# Side-chain preferences of a minibinder against trafficking protein particle complex subunit 6B

The starting design was a 64-residue, three-helix minibinder that lay against a largely helical face of its target, the eumetazoan trafficking protein particle complex subunit 6B.

Target sequence: MAEVDSAFDFLHNEIVNYTHRERQGKFIENDAVQTLDRMGFNVGQRLVERFTKDSPRFKDELDIMKFVCKDFWTALFKKQIDNLRTNHQGVYVLQDNQFRLLTQISNGKQYTESAPKYLAFSCGMIRGGLANLGISCSVTADILPLPACRFQIVIQKT

Starting binder sequence: MISEAFLNFVIELAKKLNPKEREEKLEKIKEKLESEKLSEEEKRELRKELEEILEELFVFIALN

This is the structural model for those sequences.
């Protein structure tokens, strides 16, 4: 049990601290969140590239979202998304009731003020993974009663 | 700025996860940060290089 690999969680916590310490008091709380989102984007994009060395044959947009909820999420967080909902008009909501990256902040005192800080990297990873699959989107997140969270994906059509 | 404590953590993680090339790149970044005053542009380039290595470490961890 001591060999449960939490290297991802520790590295994530360290980059959150690194980006916020690096940029405190500048232009610039925005800059730390944007950096985390960009780094997440690059990670998600590369991860999906590795899953799908050729162009994958997803049937449709929902099939891609199911891939995100299952295979992609399992690679990153060792579990699947607990609930996927859609309005069938380009909005998808993914809920994780035991989100691993929130368990280290489960004291509950400042989580509402801290949602961008702790979820920006994950939002980026979703956005980057979907971009690799040809889907341009925006991703926002809400912290629910800890350690639950919810990601909203809004697909951007031209 | 990039703290020595943070960089040492990343180096030790890279050693455990092996890609050796990334460990060597991190050690070079550490040497540059310790040895000389750097322009702001040089610091920015080192930060970008570190971030790319971190991104690759995340991917490696997720796949293994």
């Amino acid at each position: 049990m001591a060999e449960v690999d939490s290297a991802f969680d520790f590295l994530h916590n360290e980059i959150v601290n690194y980006t916020h310490r690096e940029r405190q008091g500048k232009f610039i709380e925005n800059d730390a969140v944007q950096t985390l989102d960009r780094m997440g984007f690059n990670v998600g994009q590369r991860l999906v590239e590795r899953f799908t060395k050729d162009s994958p044959r997803f049937k449709d947009e929902l099939d891609i979202m199911k891939f995100v909820c299952k295979d992609f999420w399992t690679a990153l967080f060792k579990k699947q998304i607990d609930n996927l909902r859609t309005n069938h008009q380009g909005v998808y909501v993914l809920q994780d009731n035991q989100f691993r990256l929130l368990t280290q902040i489960s004291n509950g005192k400042q989580y509402t003020e801290s949602a961008p800080k702790y979820l920006a990297f994950s939002c980026g990873m979703i956005r980057g993974g979907l971009a690799n699959l040809g889907i341009s989107c925006s991703v926002t997140a809400d912290i629910l009663p800890l350690p639950a969270c919810r990601f909203q994906i809004v697909i951007q059509k031209t | 700025m990039i703290s020595e404590a943070f960089l040492n953590f990343v180096i030790e993680l890279a050693k455990k996860l092996n890609p050796k090339e990334r460990e060597e790149k991190l050690e070079k970044i550490k040497e540059k940060l310790e040895s000389e005053k750097l322009s702001e542009e040089e610091k920015r380039e080192l930060r970008k290089e570190l971030e790319e290595i971190l991104e690759e470490l995340f991917v490696f961890i997720a796949l293994n």

Binder helix 3 supplied most of the interface. Its Leu54, Phe58, Val59, Ile61, Ala62 and Leu63 covered a nonpolar target surface that included Phe8, Leu11, Ile15, Met39, Val43 and Leu47. Alongside, its Glu51, Glu55 and Glu56 made polar contacts with target Tyr18, Arg38, Asn42 and Arg46. Binder helix 1 added Phe6, Phe9 and Leu13.

All structures were computed, and every effect on binding was predicted from how a modelled interface scored, with nothing measured. In each trial, a script applied mutations to the running best.

## The nonpolar face of helix 3

In trial 1, L54P scored below the starting design. Binder Leu54 had rested against target Ile15 and Met39, whereas proline only grazed them. Proline also lacks the backbone amide hydrogen that a helix uses for hydrogen bonding, so poorer packing and helical strain may both have contributed.

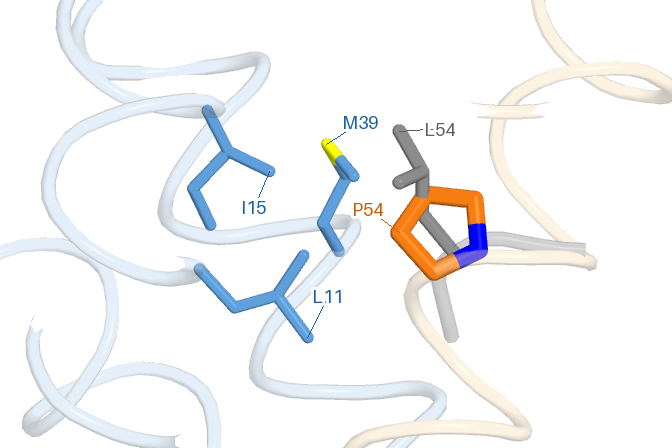
L54P is shown with the old side chain in gray, the new one in orange, and target Leu11, Ile15 and Met39 in blue. Here and below, any dashes link polar atoms that lie close in one sampled model; the text goes by what most predictions agree on, which may be fewer bonds.

Trial 2, R47F+I61F+A62S, ranked lower than the starting design. Binder Phe47 still touched target Glu22 but could not form arginine's salt bridge. Binder Phe61 reached further than isoleucine, to target Val4 and Leu11, while Ser62 brought a hydroxyl beside the target's nonpolar Leu47. The lost charge pair or the added polarity may have outweighed the broader packing.

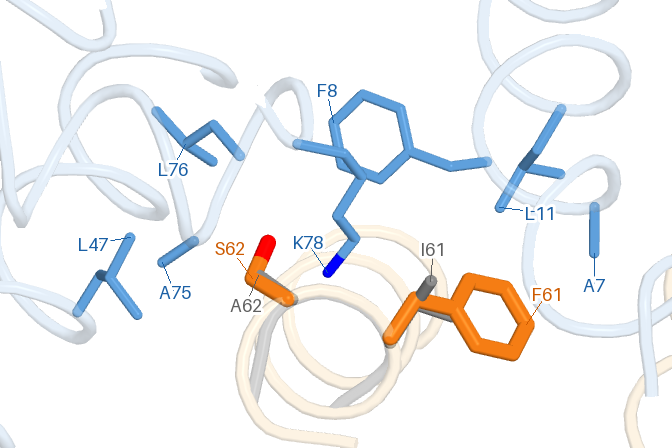
I61F+A62S is shown among target residues including Ala7, Phe8, Leu11 and Leu47.

F9R+E41K+F58M, in trial 3, was superior by the score and became the running best. Binder Arg9 gave up phenylalanine's contact with target Leu11 but formed a salt bridge with target Glu14, despite lying near the target's positive Arg21. The flexible Met58 retained the ring's target partners, including Phe8, His12 and Phe121, and binder Lys41 stayed off the interface. The salt bridge was a plausible source of the gain, although no mutation was tested alone.

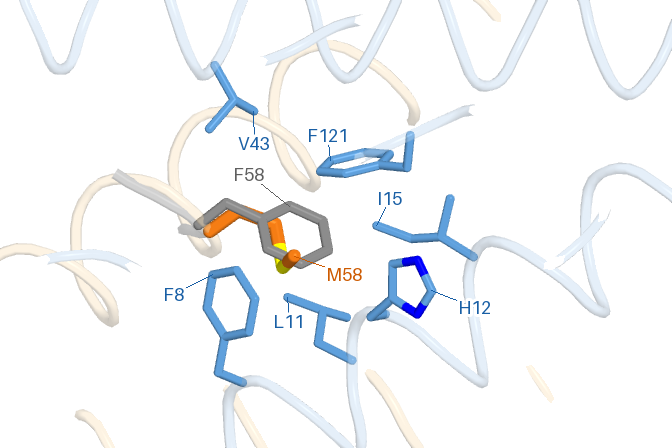
F58M is shown with target Phe8, Leu11, His12, Ile15, Val43 and Phe121.

## Helix 2 and the polar rim

In trial 4, R22Q ranked higher than the running best and was carried forward. Neither side chain at this helix 2 position engaged the target. Elsewhere, binder Glu55 and Glu56 gained salt bridges to target Arg46 and Arg50, respectively, and binder Val59 met Arg50 as well. The effect was presumably indirect, by a route the contacts did not reveal.

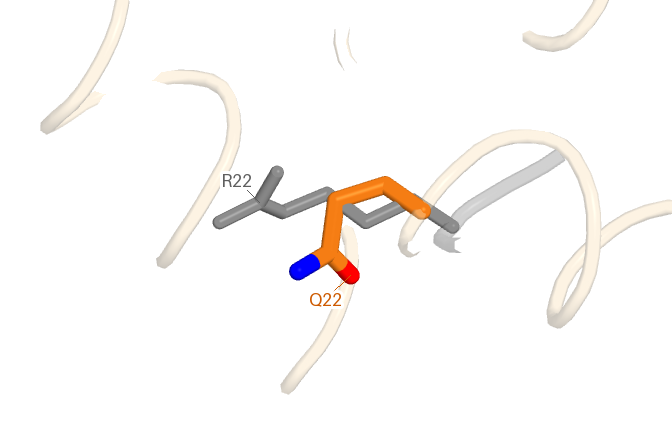
R22Q is shown with no target residue near enough to draw.

Trial 5 combined L13Q+K16S+E55D and scored below the running best. Binder Asp55 kept the hydrogen bond to target Asn42 but, being shorter than glutamate, lost the salt bridge to target Arg46. Binder Gln13 exchanged target Leu11 for Ala7, and Ser16 lost a glancing contact with target Glu3. Either the shorter acid or the polar replacement for leucine could have been costly.

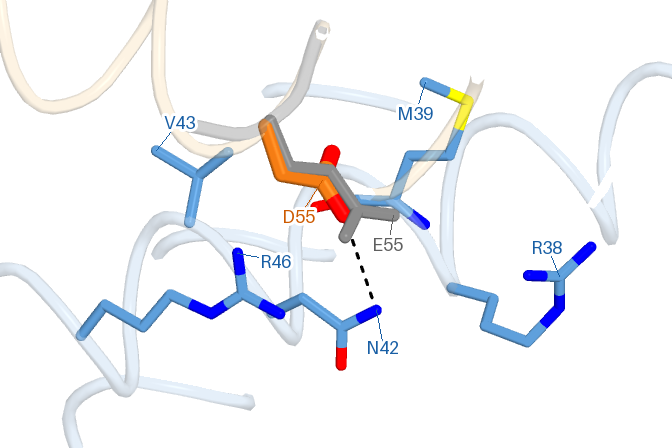
E55D is shown beside target Arg38, Met39, Asn42, Val43 and Arg46.

With R47K+L50A+E55W, trial 6 ranked far lower than the running best. Binder Lys47 and Ala50 both lost target Tyr18, and the salt bridge to target Glu22 disappeared. Binder Trp55 covered the same patch as glutamate without its hydrogen bond or charge pair, while binder Glu51 separated from target Arg38. The large drop probably reflected this broad loss of polar interactions.

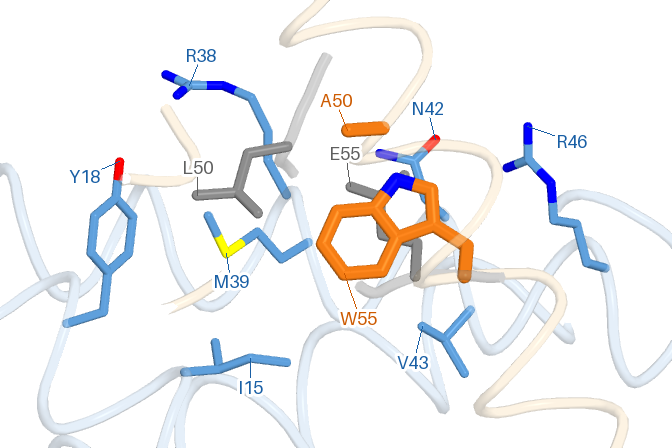
L50A+E55W is shown with target residues including Tyr18, Met39, Asn42 and Arg46.

V59I scored about level with the running best in trial 7 and was not kept. Like valine, binder Ile59 lay against target Val43 and Arg46, although its contact with target Arg50 and the salt bridge from binder Glu55 lapsed. The site apparently accepted an extra carbon without benefit.

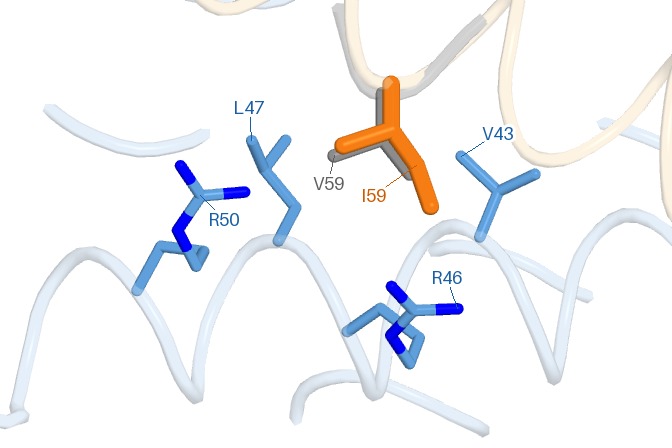
V59I is shown against target Val43, Arg46, Leu47 and Arg50.

In trial 8, E24S left the ranking essentially unchanged and was set aside. Neither residue made a lasting contact with the target, consistent with a helix 2 position outside the interface.

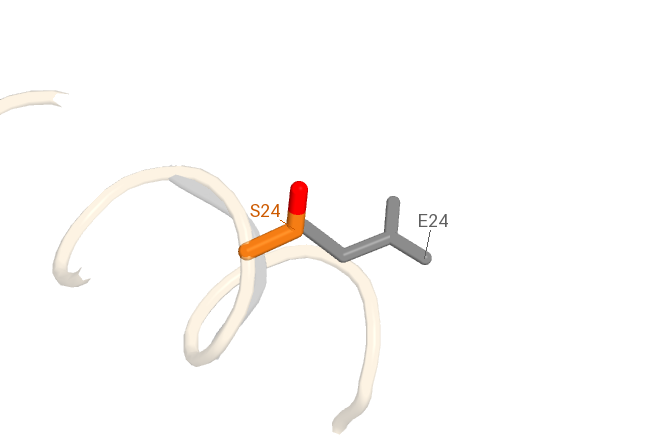
E24S is shown without target residues, none being close enough.

## Helix 1 and the adjoining hydrophobic surface

K16M, in trial 9, ranked about equal to the running best, which was retained. Lysine and methionine each only brushed target Glu3, suggesting that the positive charge had contributed little.

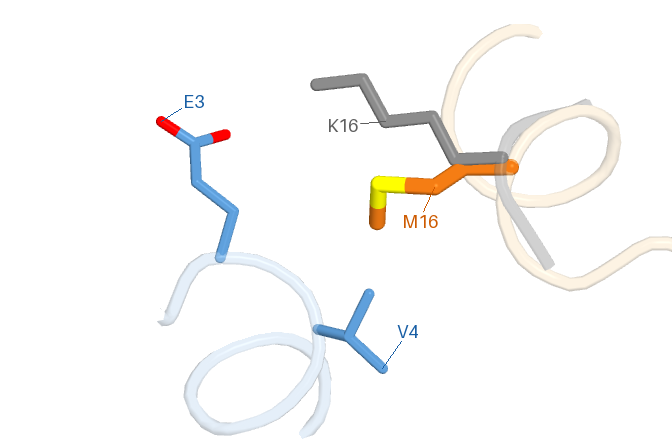
K16M is shown near target Glu3 and Val4.

Trial 10, L13A+E55D+I61V, was inferior by the score. All three side chains became shorter: binder Ala13 lost target Leu11, and Asp55 again lost target Arg46, whereas Val61 kept target Ala7 and Phe8. The parallel with trial 5 suggested that reach mattered at binder position 13 or 55, but the two had again changed together.

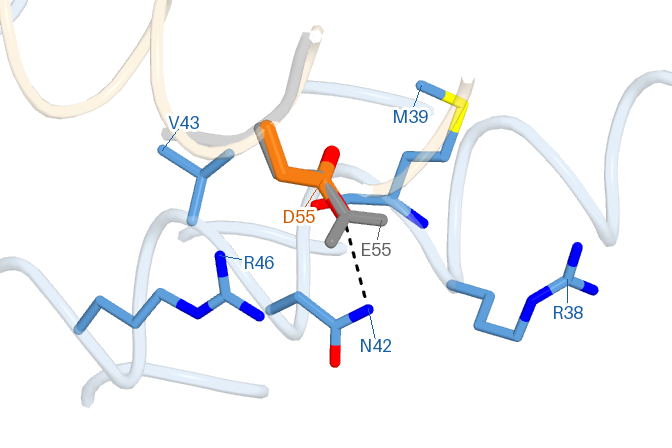
E55D is shown with target residues including Met39, Asn42, Val43 and Arg46.

In trial 11, F6Y+R9L+L54Y scored far below the running best. Binder Tyr6 preserved the contacts with target Glu14 and Tyr18, but Leu9 forfeited the salt bridge to that glutamate. Binder Tyr54 added target Leu11 while placing a large, hydroxyl-bearing ring where leucine had met target Ile15 and Met39. Crowding there may have compounded the loss of the charge pair.

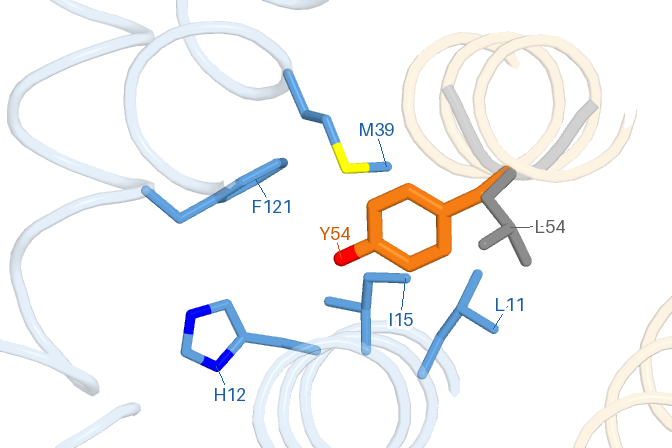
L54Y is shown among target Leu11, His12, Ile15, Met39 and Phe121.

## The ends of helices 1 and 3

L17F+R47M+A62I ranked lower than the running best in trial 12. Binder Ala62 had touched only target Leu47, and isoleucine extended this to target Phe8 and Leu76. However, binder Met47 lost the salt bridge to target Glu22, Phe17 made no stable contact, and binder Glu55 parted from target Arg46. These losses could have masked any benefit from the added packing.

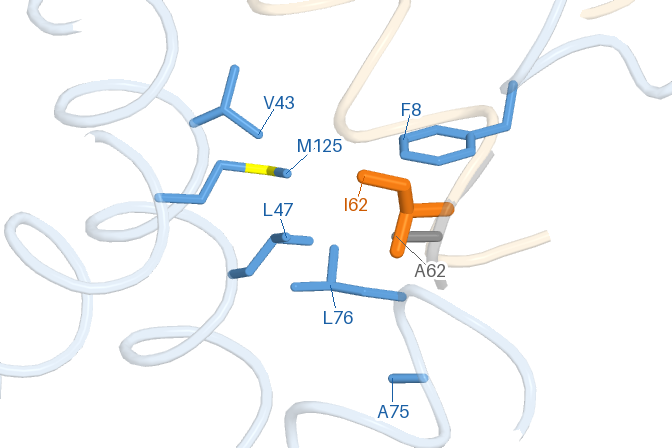
A62I is shown with target Phe8, Val43, Leu47, Ala75, Leu76 and Met125.

Trial 13 tested L17F alone, and it scored below the running best. The ring settled against target Val4 and Ala7, which leucine had only skimmed, yet the salt bridges from binder Arg47 and Glu55 were lost. Bulk at this edge may have shifted the binder, and this mutation might also have accounted for the decline in trial 12.

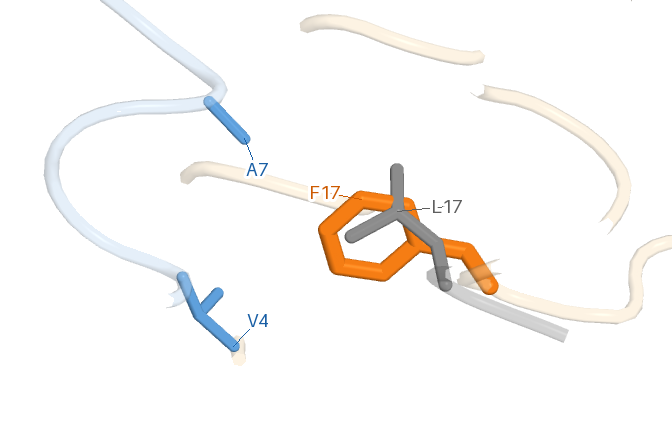
L17F is shown next to target Val4 and Ala7.

In trial 14, L17G+L50V+A62T proved inferior by the score. Binder Thr62 added target Ala75 and Leu76, but Val50 no longer reached target Tyr18, and Gly17 left the interface. Binder Glu56 and Val59 also lost target Arg50. These losses, glycine's weak helix propensity or threonine's hydroxyl in a nonpolar site could each have contributed.

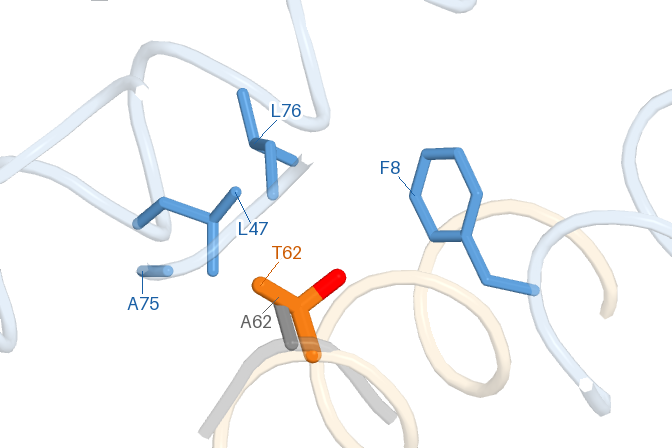
A62T is shown beside target Phe8, Leu47, Ala75 and Leu76.

Trial 15, M1S+E4I+A62V, scored above the running best and replaced it. Binder Ser1 and Ile4 lay outside the interface, while Val62 spanned target Phe8, Leu47, Ala75 and Leu76. As in trials 12 and 14, binder Ile61 gained target Leu11 and binder Leu63 gained target Phe51. Some contacts lapsed, including the salt bridge from binder Glu56 to target Arg50. Valine, shaped like threonine but nonpolar, plausibly suited this pocket, although its effect was not isolated.

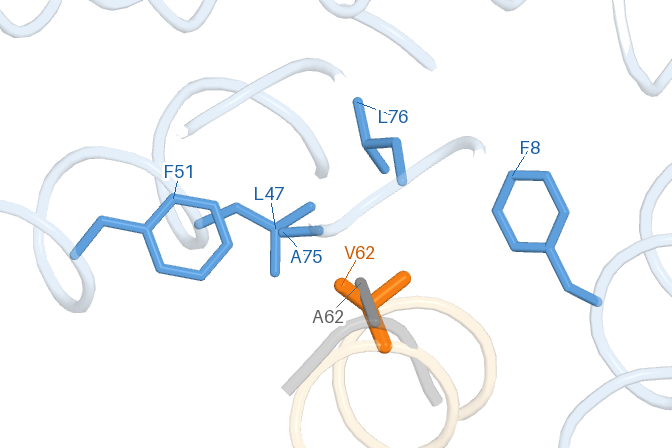
A62V is shown among target Phe8, Leu47, Phe51, Ala75 and Leu76.

## The patch around target Tyr18 and Arg38

L50V+E51I+I61L, in trial 16, ranked lower than the new running best. Binder Ile51 kept target Met39 but lost glutamate's hydrogen bond to target Tyr18 and salt bridge to target Arg38. Binder Leu61 lost target Phe8, whereas Val50 this time retained target Tyr18. Removing the acid was a likely, though unproven, cause.

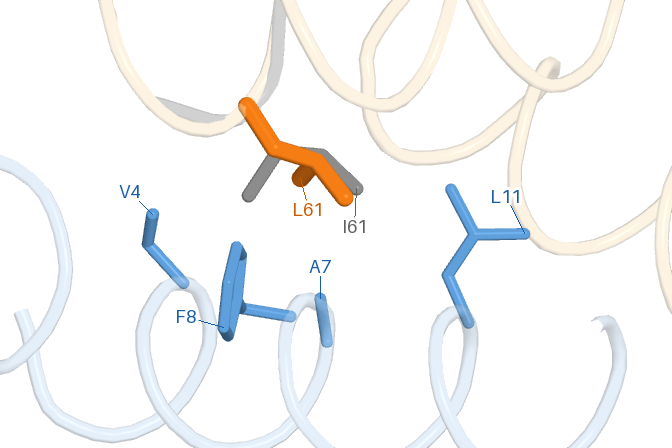
I61L is shown with target Val4, Ala7, Phe8 and Leu11.

In trial 17, K28S+E51D+V59I scored on a par with the running best and was not adopted. Binder Asp51 preserved both polar interactions with target Tyr18 and Arg38, suggesting that a shorter acid sufficed here. Binder Ile59 kept valine's partners, and position 28 remained clear of the target.

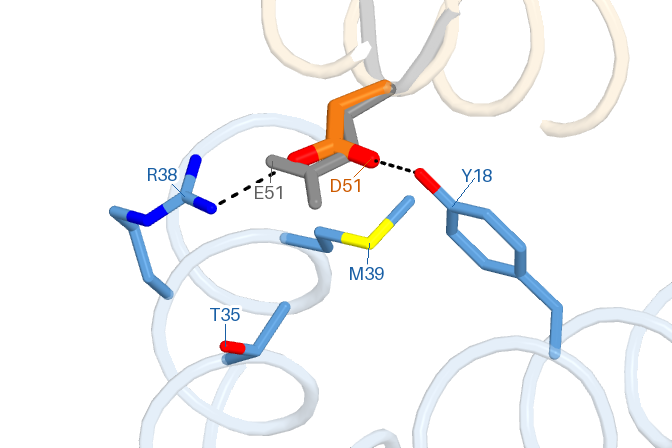
E51D is shown beside target Tyr18, Thr35, Arg38 and Met39.

Trial 18, E49Y+E51D+V59I, was comparable by the score, so the running best stood. Binder Tyr49 did not engage the target, and Ile59 again matched valine's contacts. Binder Asp51 held its hydrogen bond to target Tyr18 without the salt bridge to target Arg38, which therefore seemed dispensable in this setting.

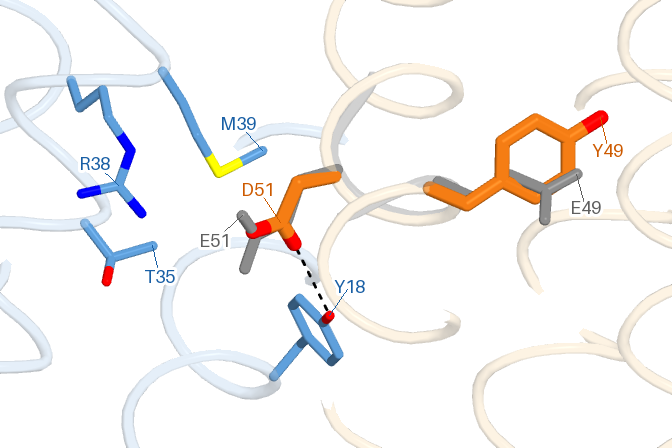
E49Y+E51D is shown with target Tyr18, Thr35, Arg38 and Met39.

## The interface as a whole

The best design overall came from trial 15. It carried M1S+E4I+F9R+R22Q+E41K+F58M+A62V and ranked far higher than the starting design, with a confidently predicted interface.

Final binder sequence: SISIAFLNRVIELAKKLNPKEQEEKLEKIKEKLESEKLSEKEKRELRKELEEILEELMVFIVLN

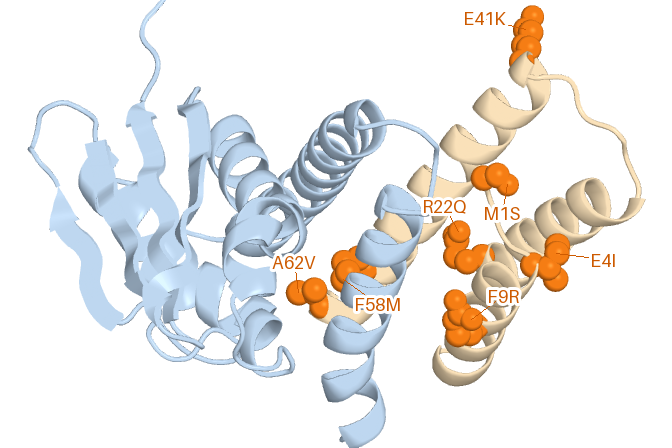
The final complex is shown with the target in pale blue, the binder in pale orange, and side chains that differ from the start as orange spheres.

The predictions favored a helix presenting moderately sized nonpolar side chains to the target surface around Phe8, Leu11, Met39, Val43 and Leu47. On the binder, these were Leu54, Met58, valine or isoleucine at 59, Ile61, Val62 and Leu63, supported by Phe6, Leu13 and Leu50. Around this core, they favored complementary polar groups: Arg9 facing target Glu14, either acid at 51 for target Tyr18, Glu55 for target Asn42, and Glu56 for target Arg46. Away from the interface, glutamine was preferred to arginine at binder position 22.

The clearest binder residues to avoid, each disfavored on its own, were proline at 54 and phenylalanine at 17. Evidence from combined mutations also weighed against tyrosine at 54, nonpolar replacements at 9, 47 or 51, aspartate or tryptophan at 55, small or polar residues at 13, and a hydroxyl at 62. Added bulk was no guarantee of stronger predicted binding, and the favored designs filled the nonpolar surface while keeping most of its polar rim paired.